Client: The residue that catches my eye is a phenylalanine on a target loop, with several binder side chains gathered around it. The target is an aspartyl protease from Chryseobacterium.

Target sequence: MIRFYDENDPSIEVSGYEKMKLHLIDNYPAVEGSITVNGKEYSGYFGLDSGADDALTIASPYVRKNSLVNTMKTIGKATAQGSDGSVYEMPVVLCPSITFAHKFLYNVPITLSSSTEGIDASEKIAGFFGNAFLKRFNTIIDFKNQFIYFKLNKHLYSEF

Starting minibinder: MSLSLFDIEFNEETGTLNFGGELIDLETPEKTNVHFKAEDSDGEEKDVFLTVDKDDVIIRIEDN

In silico complex, binder last:
């Protein structure tokens, strides 16, 4: 349900938010971030996809370029379907550390994509954060000035 | 309505905001403030505030 509010002079409150540069990559909002595996930091642009129900999926070119398969503890698998109806499985692994919005999150389940199509096969974006991760933050996106803001909320301690 | 940042796209050249598959024409010069509730992929309710005027295109998403 959509309701219009008449706020003659609304102000956007950003106190307590971490301010980050907004990147639009293939029209997706994205931020700079990194994962750290075995003491090595892997940086890149990460898209935001709160419609996905996972925490983070690493794009298949990034997985291959950085040889990430078998570097982390496998804790499960995710299933994906290609546009031709093919079905494939991808490992879900326990990521030791993620850097996002100047915060560190530890022991986060992430999916290492093997997709050959779509955004999970992107050459431009290292991975996409899903709702399991993003629900931990209140978010403000300022498209004209190209900033994005994140503030932790009550879901910080929710299980992944 | 399911909330998805993946479904939020802004095309400055056309002045269109795509929000959840609905195209919103932002070339209207008047100030517009929209507040609605949406569900995320877990069914959790979020407050979404959209502020649009000649100087701003701002989306704010807050936990309820």
């Amino acid at each position: 349900m959509i309701r219009f509010y008449d706020e003659n002079d609304p102000s956007i409150e950003v106190s307590g938010y971490e301010k980050m540069k907004l990147h639009l990559i293939d029209n997706y909002p994205a931020v700079e971030g990194s994962i750290t595996v075995n003491g090595k930091e892997y940086s890149g642009y990460f898209g935001l996809d709160s419609g996905a129900d996972d925490a983070l999926t690493i794009a298949s070119p990034y997985v291959r370029k950085n040889s990430l398969v078998n570097t982390m503890k496998t804790i499960g698998k995710a299933t994906a379907q290609g546009s031709d109806g093919s079905v494939y499985e991808m490992p879900v692994v326990l990521c030791p550390s993620i850097t996002f919005a100047h915060k560190f999150l530890y022991n986060v389940p992430i999916t290492l994509s093997s997709s050959t199509e779509g955004i999970d096969a992107s050459e431009k974006i290292a991975g996409f954060f899903g709702n399991a991760f993003l629900k931990r933050f209140n978010t403000i996106i300022d498209f004209k000035n190209q900033f994005i803001y994140f503030k932790l909320n009550k879901h910080l301690y929710s299980e992944f | 309505m399911s909330l998805s940042l993946f479904d939020i796209e802004f095309n400055e050249e056309t002045g269109t905001l795509n929000f959840g598959g609905e195209l919103i024409d932002l070339e209207t010069p008047e100030k517009t403030n929209v507040h609605f509730k949406a569900e995320d992929s877990d069914g959790e309710e979020k407050d979404v505030f959209l502020t649009v005027d000649k100087d701003d295109v701002i989306i704010r998403i807050e936990d309820n």

How do the two meet?

Consultant: That is target Phe143, touched by binder Ile8, Phe10, Leu17, Val57 and Ile59. The binder's last strand pairs with the target backbone from Thr139 to Phe143, while its opening loop lies against target Ser50. Every structure and outcome here is computed, and none has been confirmed by experiment.

Client: With the starting binder as our working design, what do Ser4Ile and Glu12Thr do?

Consultant: The mutant ranks worse. Binder Ser4 hydrogen-bonds to the backbone of target Gly51, which an isoleucine side chain cannot do, while Glu12 has no stable partner. Losing that bond may matter, but the mutant cannot be placed reliably and the mutations come together.

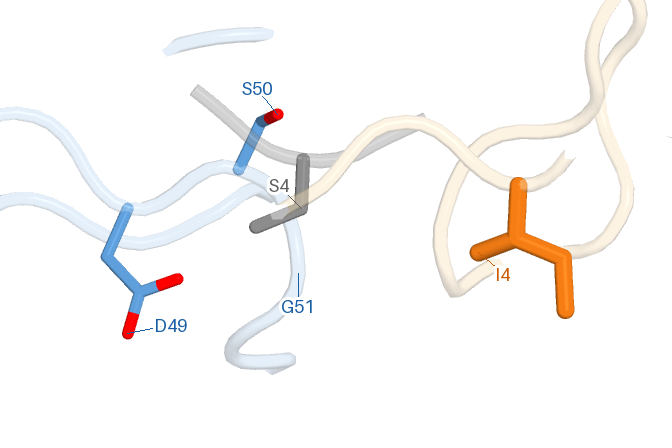
Ser4Ile is overlaid on the earlier pose by target Asp49, Ser50 and Gly51, with the old side chain gray, the new orange and target residues blue. Here and below, any dashes link polar atoms that lie close in one sampled model; the discussion ignores those that don't recur across predictions.

Client: What about Val57Pro?

Consultant: It is predicted to weaken binding. Binder Val57 rests against target Phe143 and Lys144 and shares a backbone hydrogen bond with Phe143. Proline has no amide hydrogen and fits strands poorly, so it probably disturbs the pairing, though the mutant's position is uncertain.

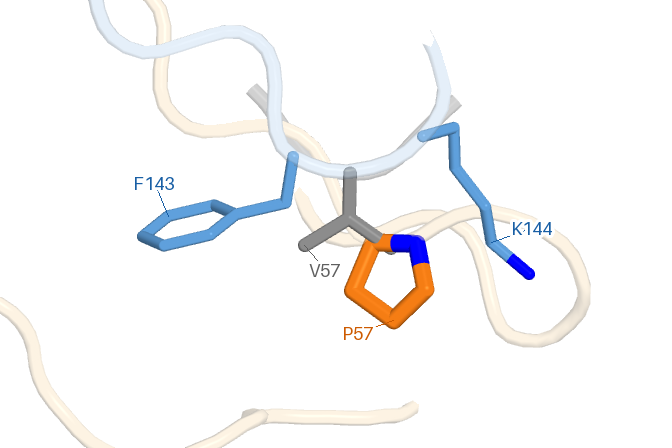
Val57Pro is overlaid on the earlier pose beside target Phe143 and Lys144.

Client: And Leu3Asn with Arg60Tyr?

Consultant: That pair scores below the working design. Binder Leu3 bonds through its backbone to target Ser50, and binder Arg60 lies against target Ile140. With no trustworthy arrangement for the mutant, I cannot say which replacement is responsible.

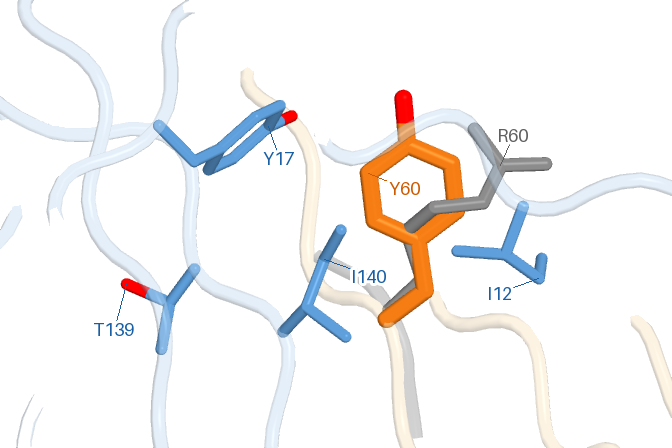
Arg60Tyr is shown with target Ile12, Tyr17, Thr139 and Ile140.

Client: How do Phe10Tyr and Glu44Asp fare?

Consultant: They are predicted to strengthen binding greatly, and both enter the working design. Binder Tyr10 keeps the contact with target Phe143, adds Leu24, and forms a backbone hydrogen bond with Asn27. Binder Asp44 settles against target His155, which the glutamate only grazed. Binder Ile8 and Asn11 also gain target Pro29 and Asn27 respectively, although contacts with target Ile2 and Phe4 and a hydrogen bond to Lys154 drop away. The first strand seems better seated, but this mutant alone cannot divide the credit.

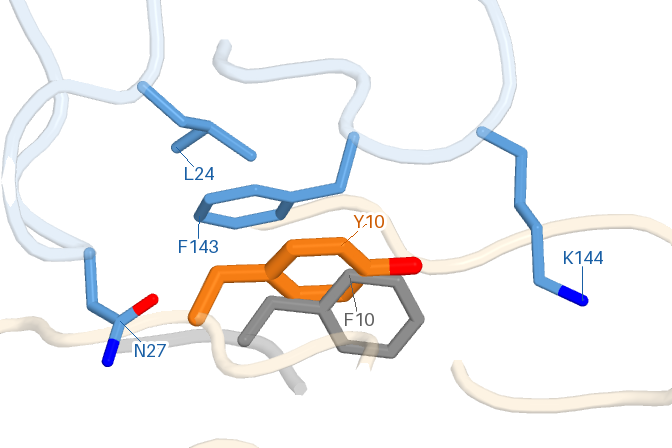
Phe10Tyr is shown with target Leu24, Asn27, Phe143 and Lys144.

Client: What happens with Asn11Asp?

Consultant: It is computed to be unfavorable. Binder Asn11 touches target Asn27, whereas aspartate finds no lasting partner, and the contacts of binder Ile8 with target Pro29 and binder Asp44 with target His155 go too. The shapes are similar, so the added charge is the likely cause.

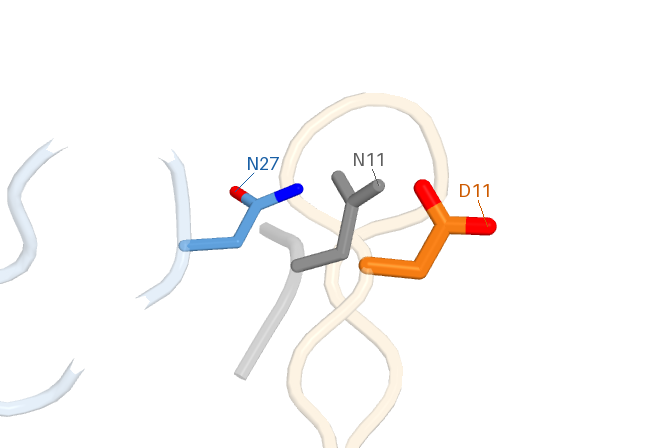
Asn11Asp appears beside target Asn27.

Client: And Asp56Thr?

Consultant: This ranks far worse. Either side chain only brushes target Lys144, so local contacts do not explain it. Farther off, binder Ile8 leaves target Pro29, and binder Glu9 loses its packing and hydrogen bond with target Tyr28, suggesting an indirect shift of the first strand.

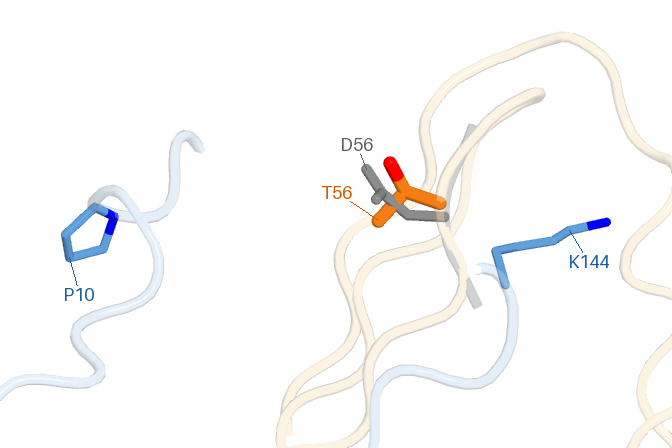
Asp56Thr appears with target Pro10 and Lys144.

Client: What of Phe36Leu together with Lys54Arg?

Consultant: Binding is predicted to be badly impaired. In the working design, binder Phe36 has no regular target contact and binder Lys54 hardly reaches target Lys144. The mutant has no dependable placement. An effect on the binder's own fold is possible, but neither mutation is isolated.

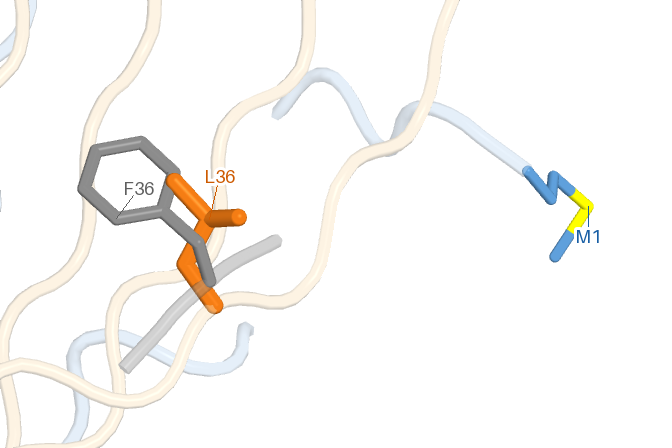
Phe36Leu is drawn with target Met1.

Client: How about Asn33Trp and Phe36Trp?

Consultant: The mutant ranks worse. Neither original residue holds the target steadily, whereas binder Trp33 meets target Phe4, Tyr5 and Pro10, and binder Trp36 meets target Ile2. Meanwhile binder Asp44 loses target His155, and binder Asp56 approaches the similarly charged target Asp142. Added contact surface apparently does not repay the cost of fitting these large rings.

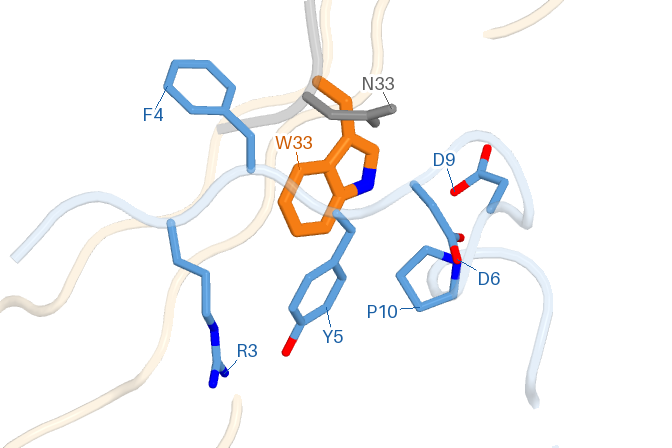
Asn33Trp is drawn with target Arg3, Phe4, Tyr5, Asp6, Asp9 and Pro10.

Client: And Tyr10Phe with Lys31Pro?

Consultant: Together they are predicted to weaken binding. Binder Phe10 retains target Leu24 but loses Phe143 and the backbone bond to Asn27. Binder Pro31 gives up the lysine's faint touch on target Asn8. The first strand also lets go of target Tyr28 and Pro29, and either mutation could contribute.

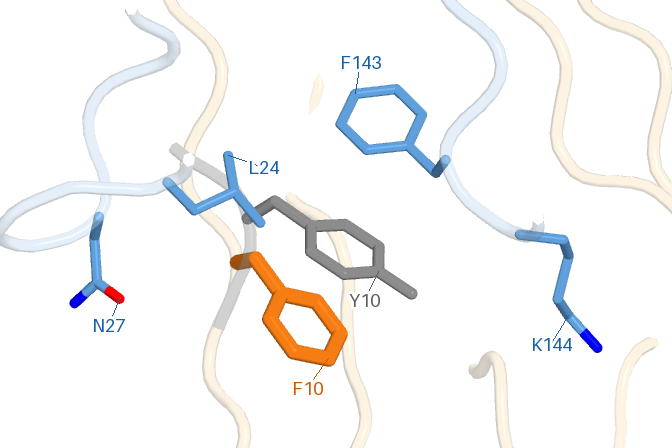
Tyr10Phe is shown among target Leu24, Asn27, Phe143 and Lys144.

Client: What does Phe36Ile do alone?

Consultant: It scores far below the working design. Neither residue has a consistent target partner, yet binder Ile8 and Glu9 lose target Pro29 and Tyr28, while binder Asn64 regains a backbone bond to target Lys154. I infer that Phe36 supports the binder's shape, which would also fit the mutants carrying leucine or tryptophan there.

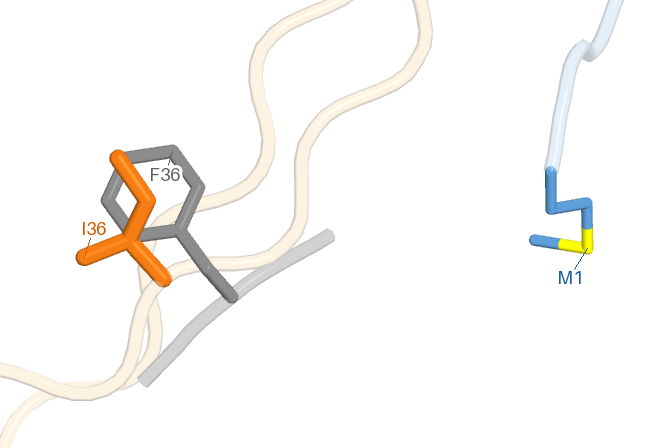
Phe36Ile is shown with target Met1.

Client: How do Glu9Ala and Phe49Leu come out?

Consultant: They are computed to be strongly unfavorable. Binder Glu9 lies against target Asn27 and Tyr28 and hydrogen-bonds to the latter, and alanine does none of this. Its neighbors lose contacts with target Asn27 and Pro29, though binder Arg60 gains a bond to the backbone of target Glu13. Binder position 49 stays clear of the target either way, but could act through the fold.

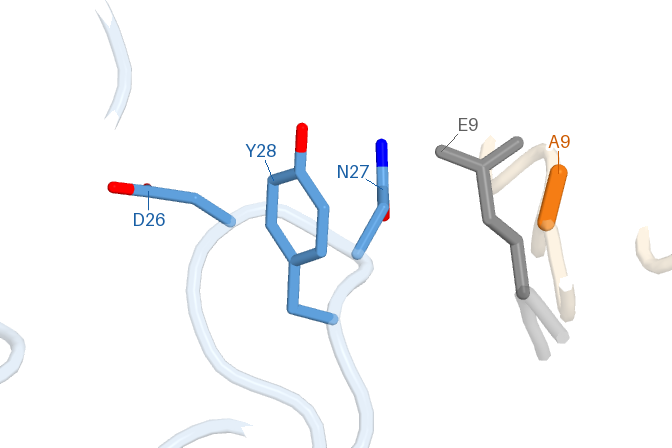
Glu9Ala appears beside target Asp26, Asn27 and Tyr28.

Client: And Asp53Asn?

Consultant: Predicted binding is essentially unchanged, so the working design keeps Asp53. Both side chains merely skim target Lys144. New contacts with target Ile2, Phe4 and Tyr5 may offset the lost hydrogen bond between binder Glu9 and target Tyr28.

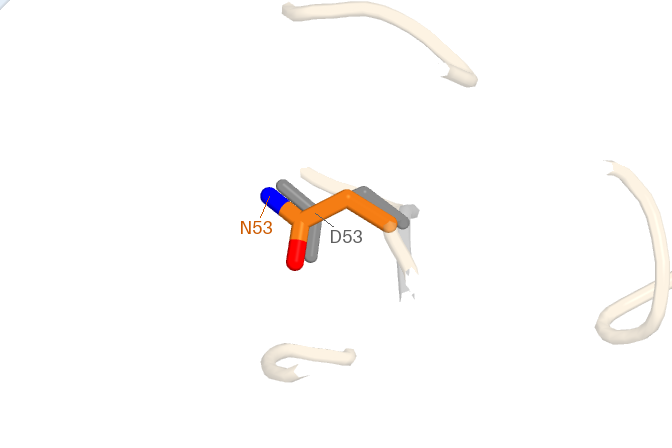
Asp53Asn is shown with no target residue near enough to draw.

Client: What about Tyr10Gln with Asp56Asn?

Consultant: That mutant ranks worse. Binder Gln10 keeps target Leu24 and hydrogen-bonds to Gln146, but gives up Phe143 and the backbone bond to Asn27. Binder Asn56 still only grazes target Lys144, and now Asp9. First-strand contacts with target Tyr28 and Pro29 also go. The missing ring is a plausible cause, though position 56 may share the blame.

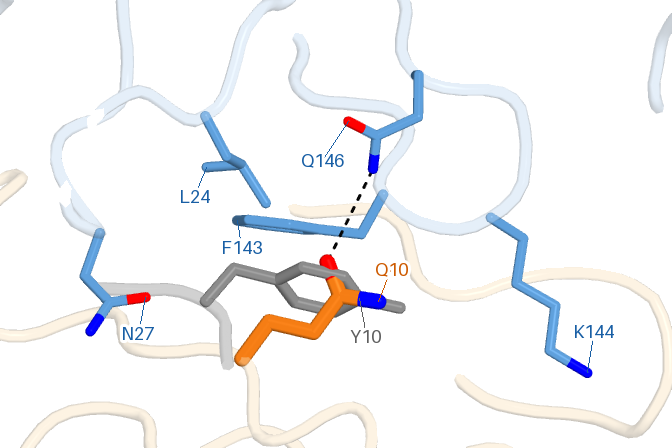
Tyr10Gln is drawn with target Leu24, Asn27, Phe143, Lys144 and Gln146.

Client: What happens with Gly15Pro?

Consultant: It is predicted to improve binding and joins the working design. Neither residue engages the target from this loop. Elsewhere, binder Ser4 and Phe6 gain backbone hydrogen bonds to target Ser50, and binder Glu12 reaches target Leu24. Proline restricts a backbone that glycine leaves flexible, so it may steady the nearby binding segment.

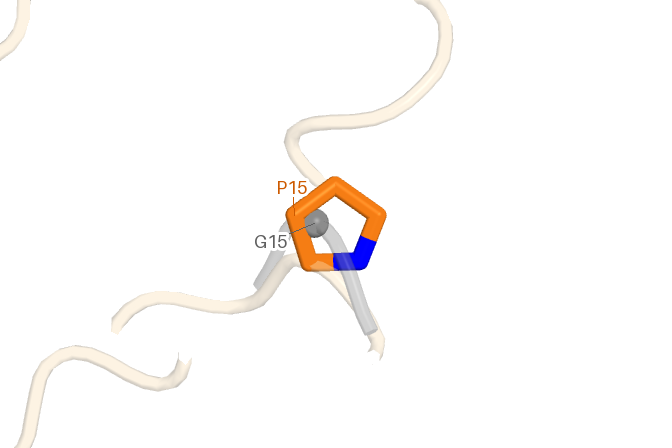
Gly15Pro is shown with no target residue within drawing range.

Client: And Tyr10Phe by itself, on this working design?

Consultant: It scores below the tyrosine version. Binder Phe10 keeps target Leu24, Phe143 and the backbone bond to Asn27, but binder Ser4 loses its bond to target Ser50 and binder Asp63 its packing against target Lys154. This isolates a predicted benefit from the hydroxyl, although the local contacts do not reveal why.

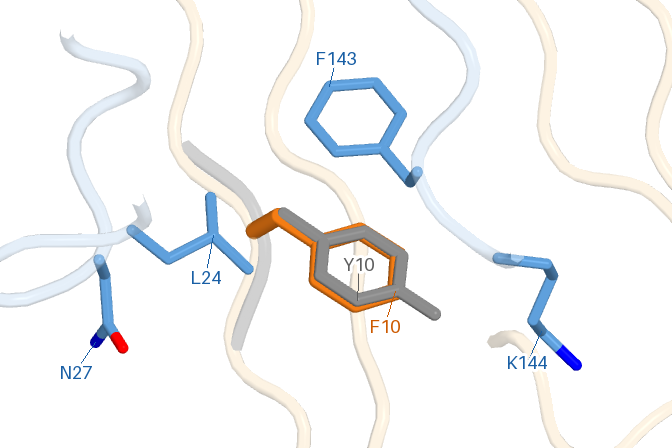
Tyr10Phe appears with target Leu24, Asn27, Phe143 and Lys144.

Client: How about Glu9Met and Ile59Met?

Consultant: They are predicted to weaken binding sharply. Binder Met9 still touches target Asn27 and Tyr28 but lacks glutamate's hydrogen bond. Binder Met59 keeps the backbone bond to target Ile141 but loses Phe143. The opening loop also sheds contacts with target Leu48 and Ser50, and new ones with target Gln146 and Asp53 apparently do not compensate. Each mutation removes something, so I cannot single one out.

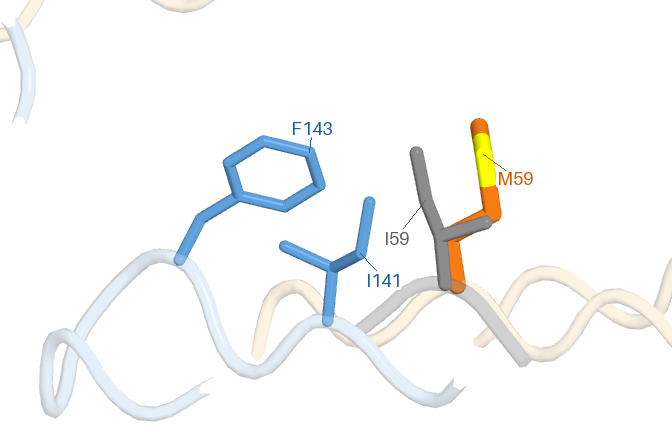
Ile59Met is drawn beside target Ile141 and Phe143.

Client: What does Tyr10Glu do?

Consultant: It ranks far worse. The ring of binder Tyr10 lies against target Leu24 and Phe143, nonpolar neighbors that should suit a carboxylate poorly. That remains an inference, since the mutant's docking is unresolved.

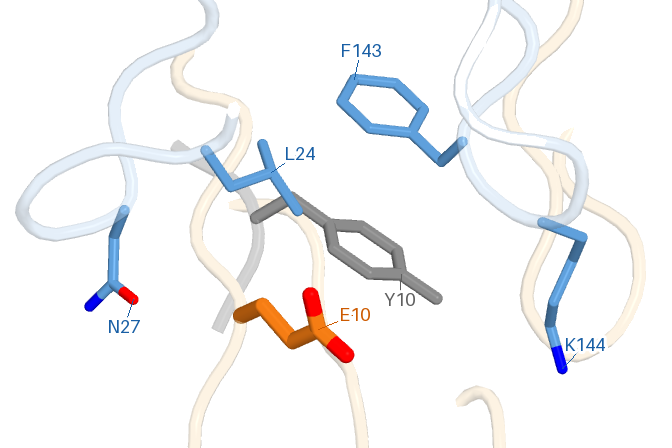
Tyr10Glu is overlaid on the earlier pose among target Leu24, Asn27, Phe143 and Lys144.

Client: And Asp40Lys?

Consultant: It is computed to be highly unfavorable. Binder Asp40 sits against target Asn131 and hydrogen-bonds to it. Lysine is longer, cannot accept such a bond, and might be repelled by target Lys135, but there is no reliable mutant structure to check this against.

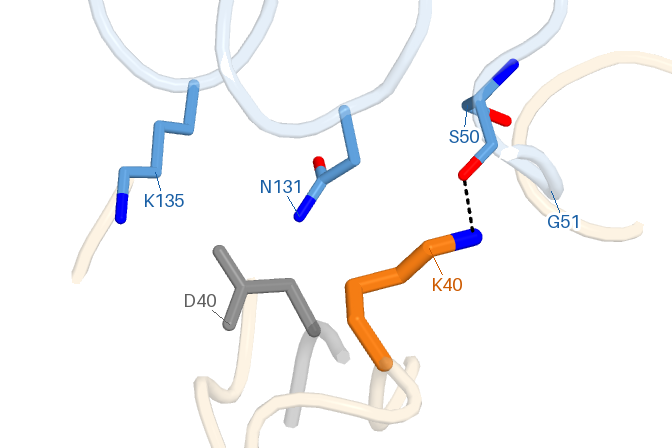
Asp40Lys is shown with target Ser50, Gly51, Asn131 and Lys135.

Client: Which design comes out best overall?

Consultant: The one carrying Phe10Tyr, Gly15Pro and Glu44Asp. It ranks far better than the start, and its interface is predicted with confidence.

Its sequence: MSLSLFDIEYNEETPTLNFGGELIDLETPEKTNVHFKAEDSDGDEKDVFLTVDKDDVIIRIEDN

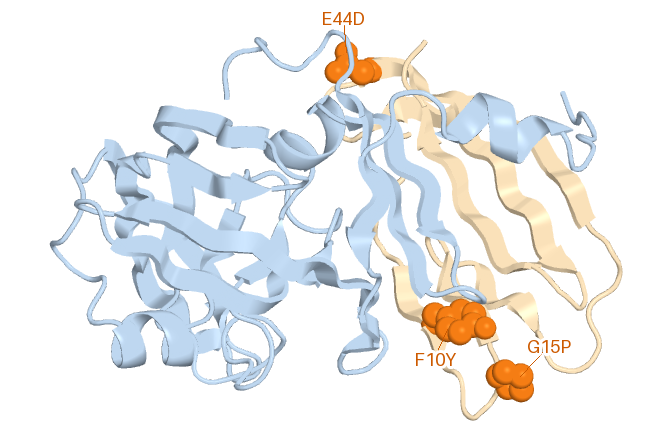
The whole final complex shows the target in pale blue, the binder in pale orange, and the side chains changed by Phe10Tyr, Gly15Pro and Glu44Asp as orange spheres.

Client: So what does this target want from a binder?

Consultant: The predictions favor nonpolar packing around target Phe143, supplied by binder Ile8, Tyr10, Leu17, Val57 and Ile59. Tyrosine is the best residue tried at position 10, where it also reaches target Leu24. Beside it, they favor a hydrogen-bonding Glu9 for target Tyr28 and a neutral Asn11 for target Asn27.

Strand-forming residues at binder positions 57, 59 and 61 pair with the target backbone, and the opening loop bonds to target Ser50. Acidic binder Asp40, Asp42 and Asp63 meet target Asn131, Lys135 and Lys154 respectively, with binder Asp44 against target His155. The predictions also prefer binder Pro15, Phe36 and Asp56, though direct contacts do not account for them.

They disfavor proline at position 57 in the pairing strand, negative charge at 10 or 11, positive charge at 40, and a pair of bulky tryptophans at 33 and 36.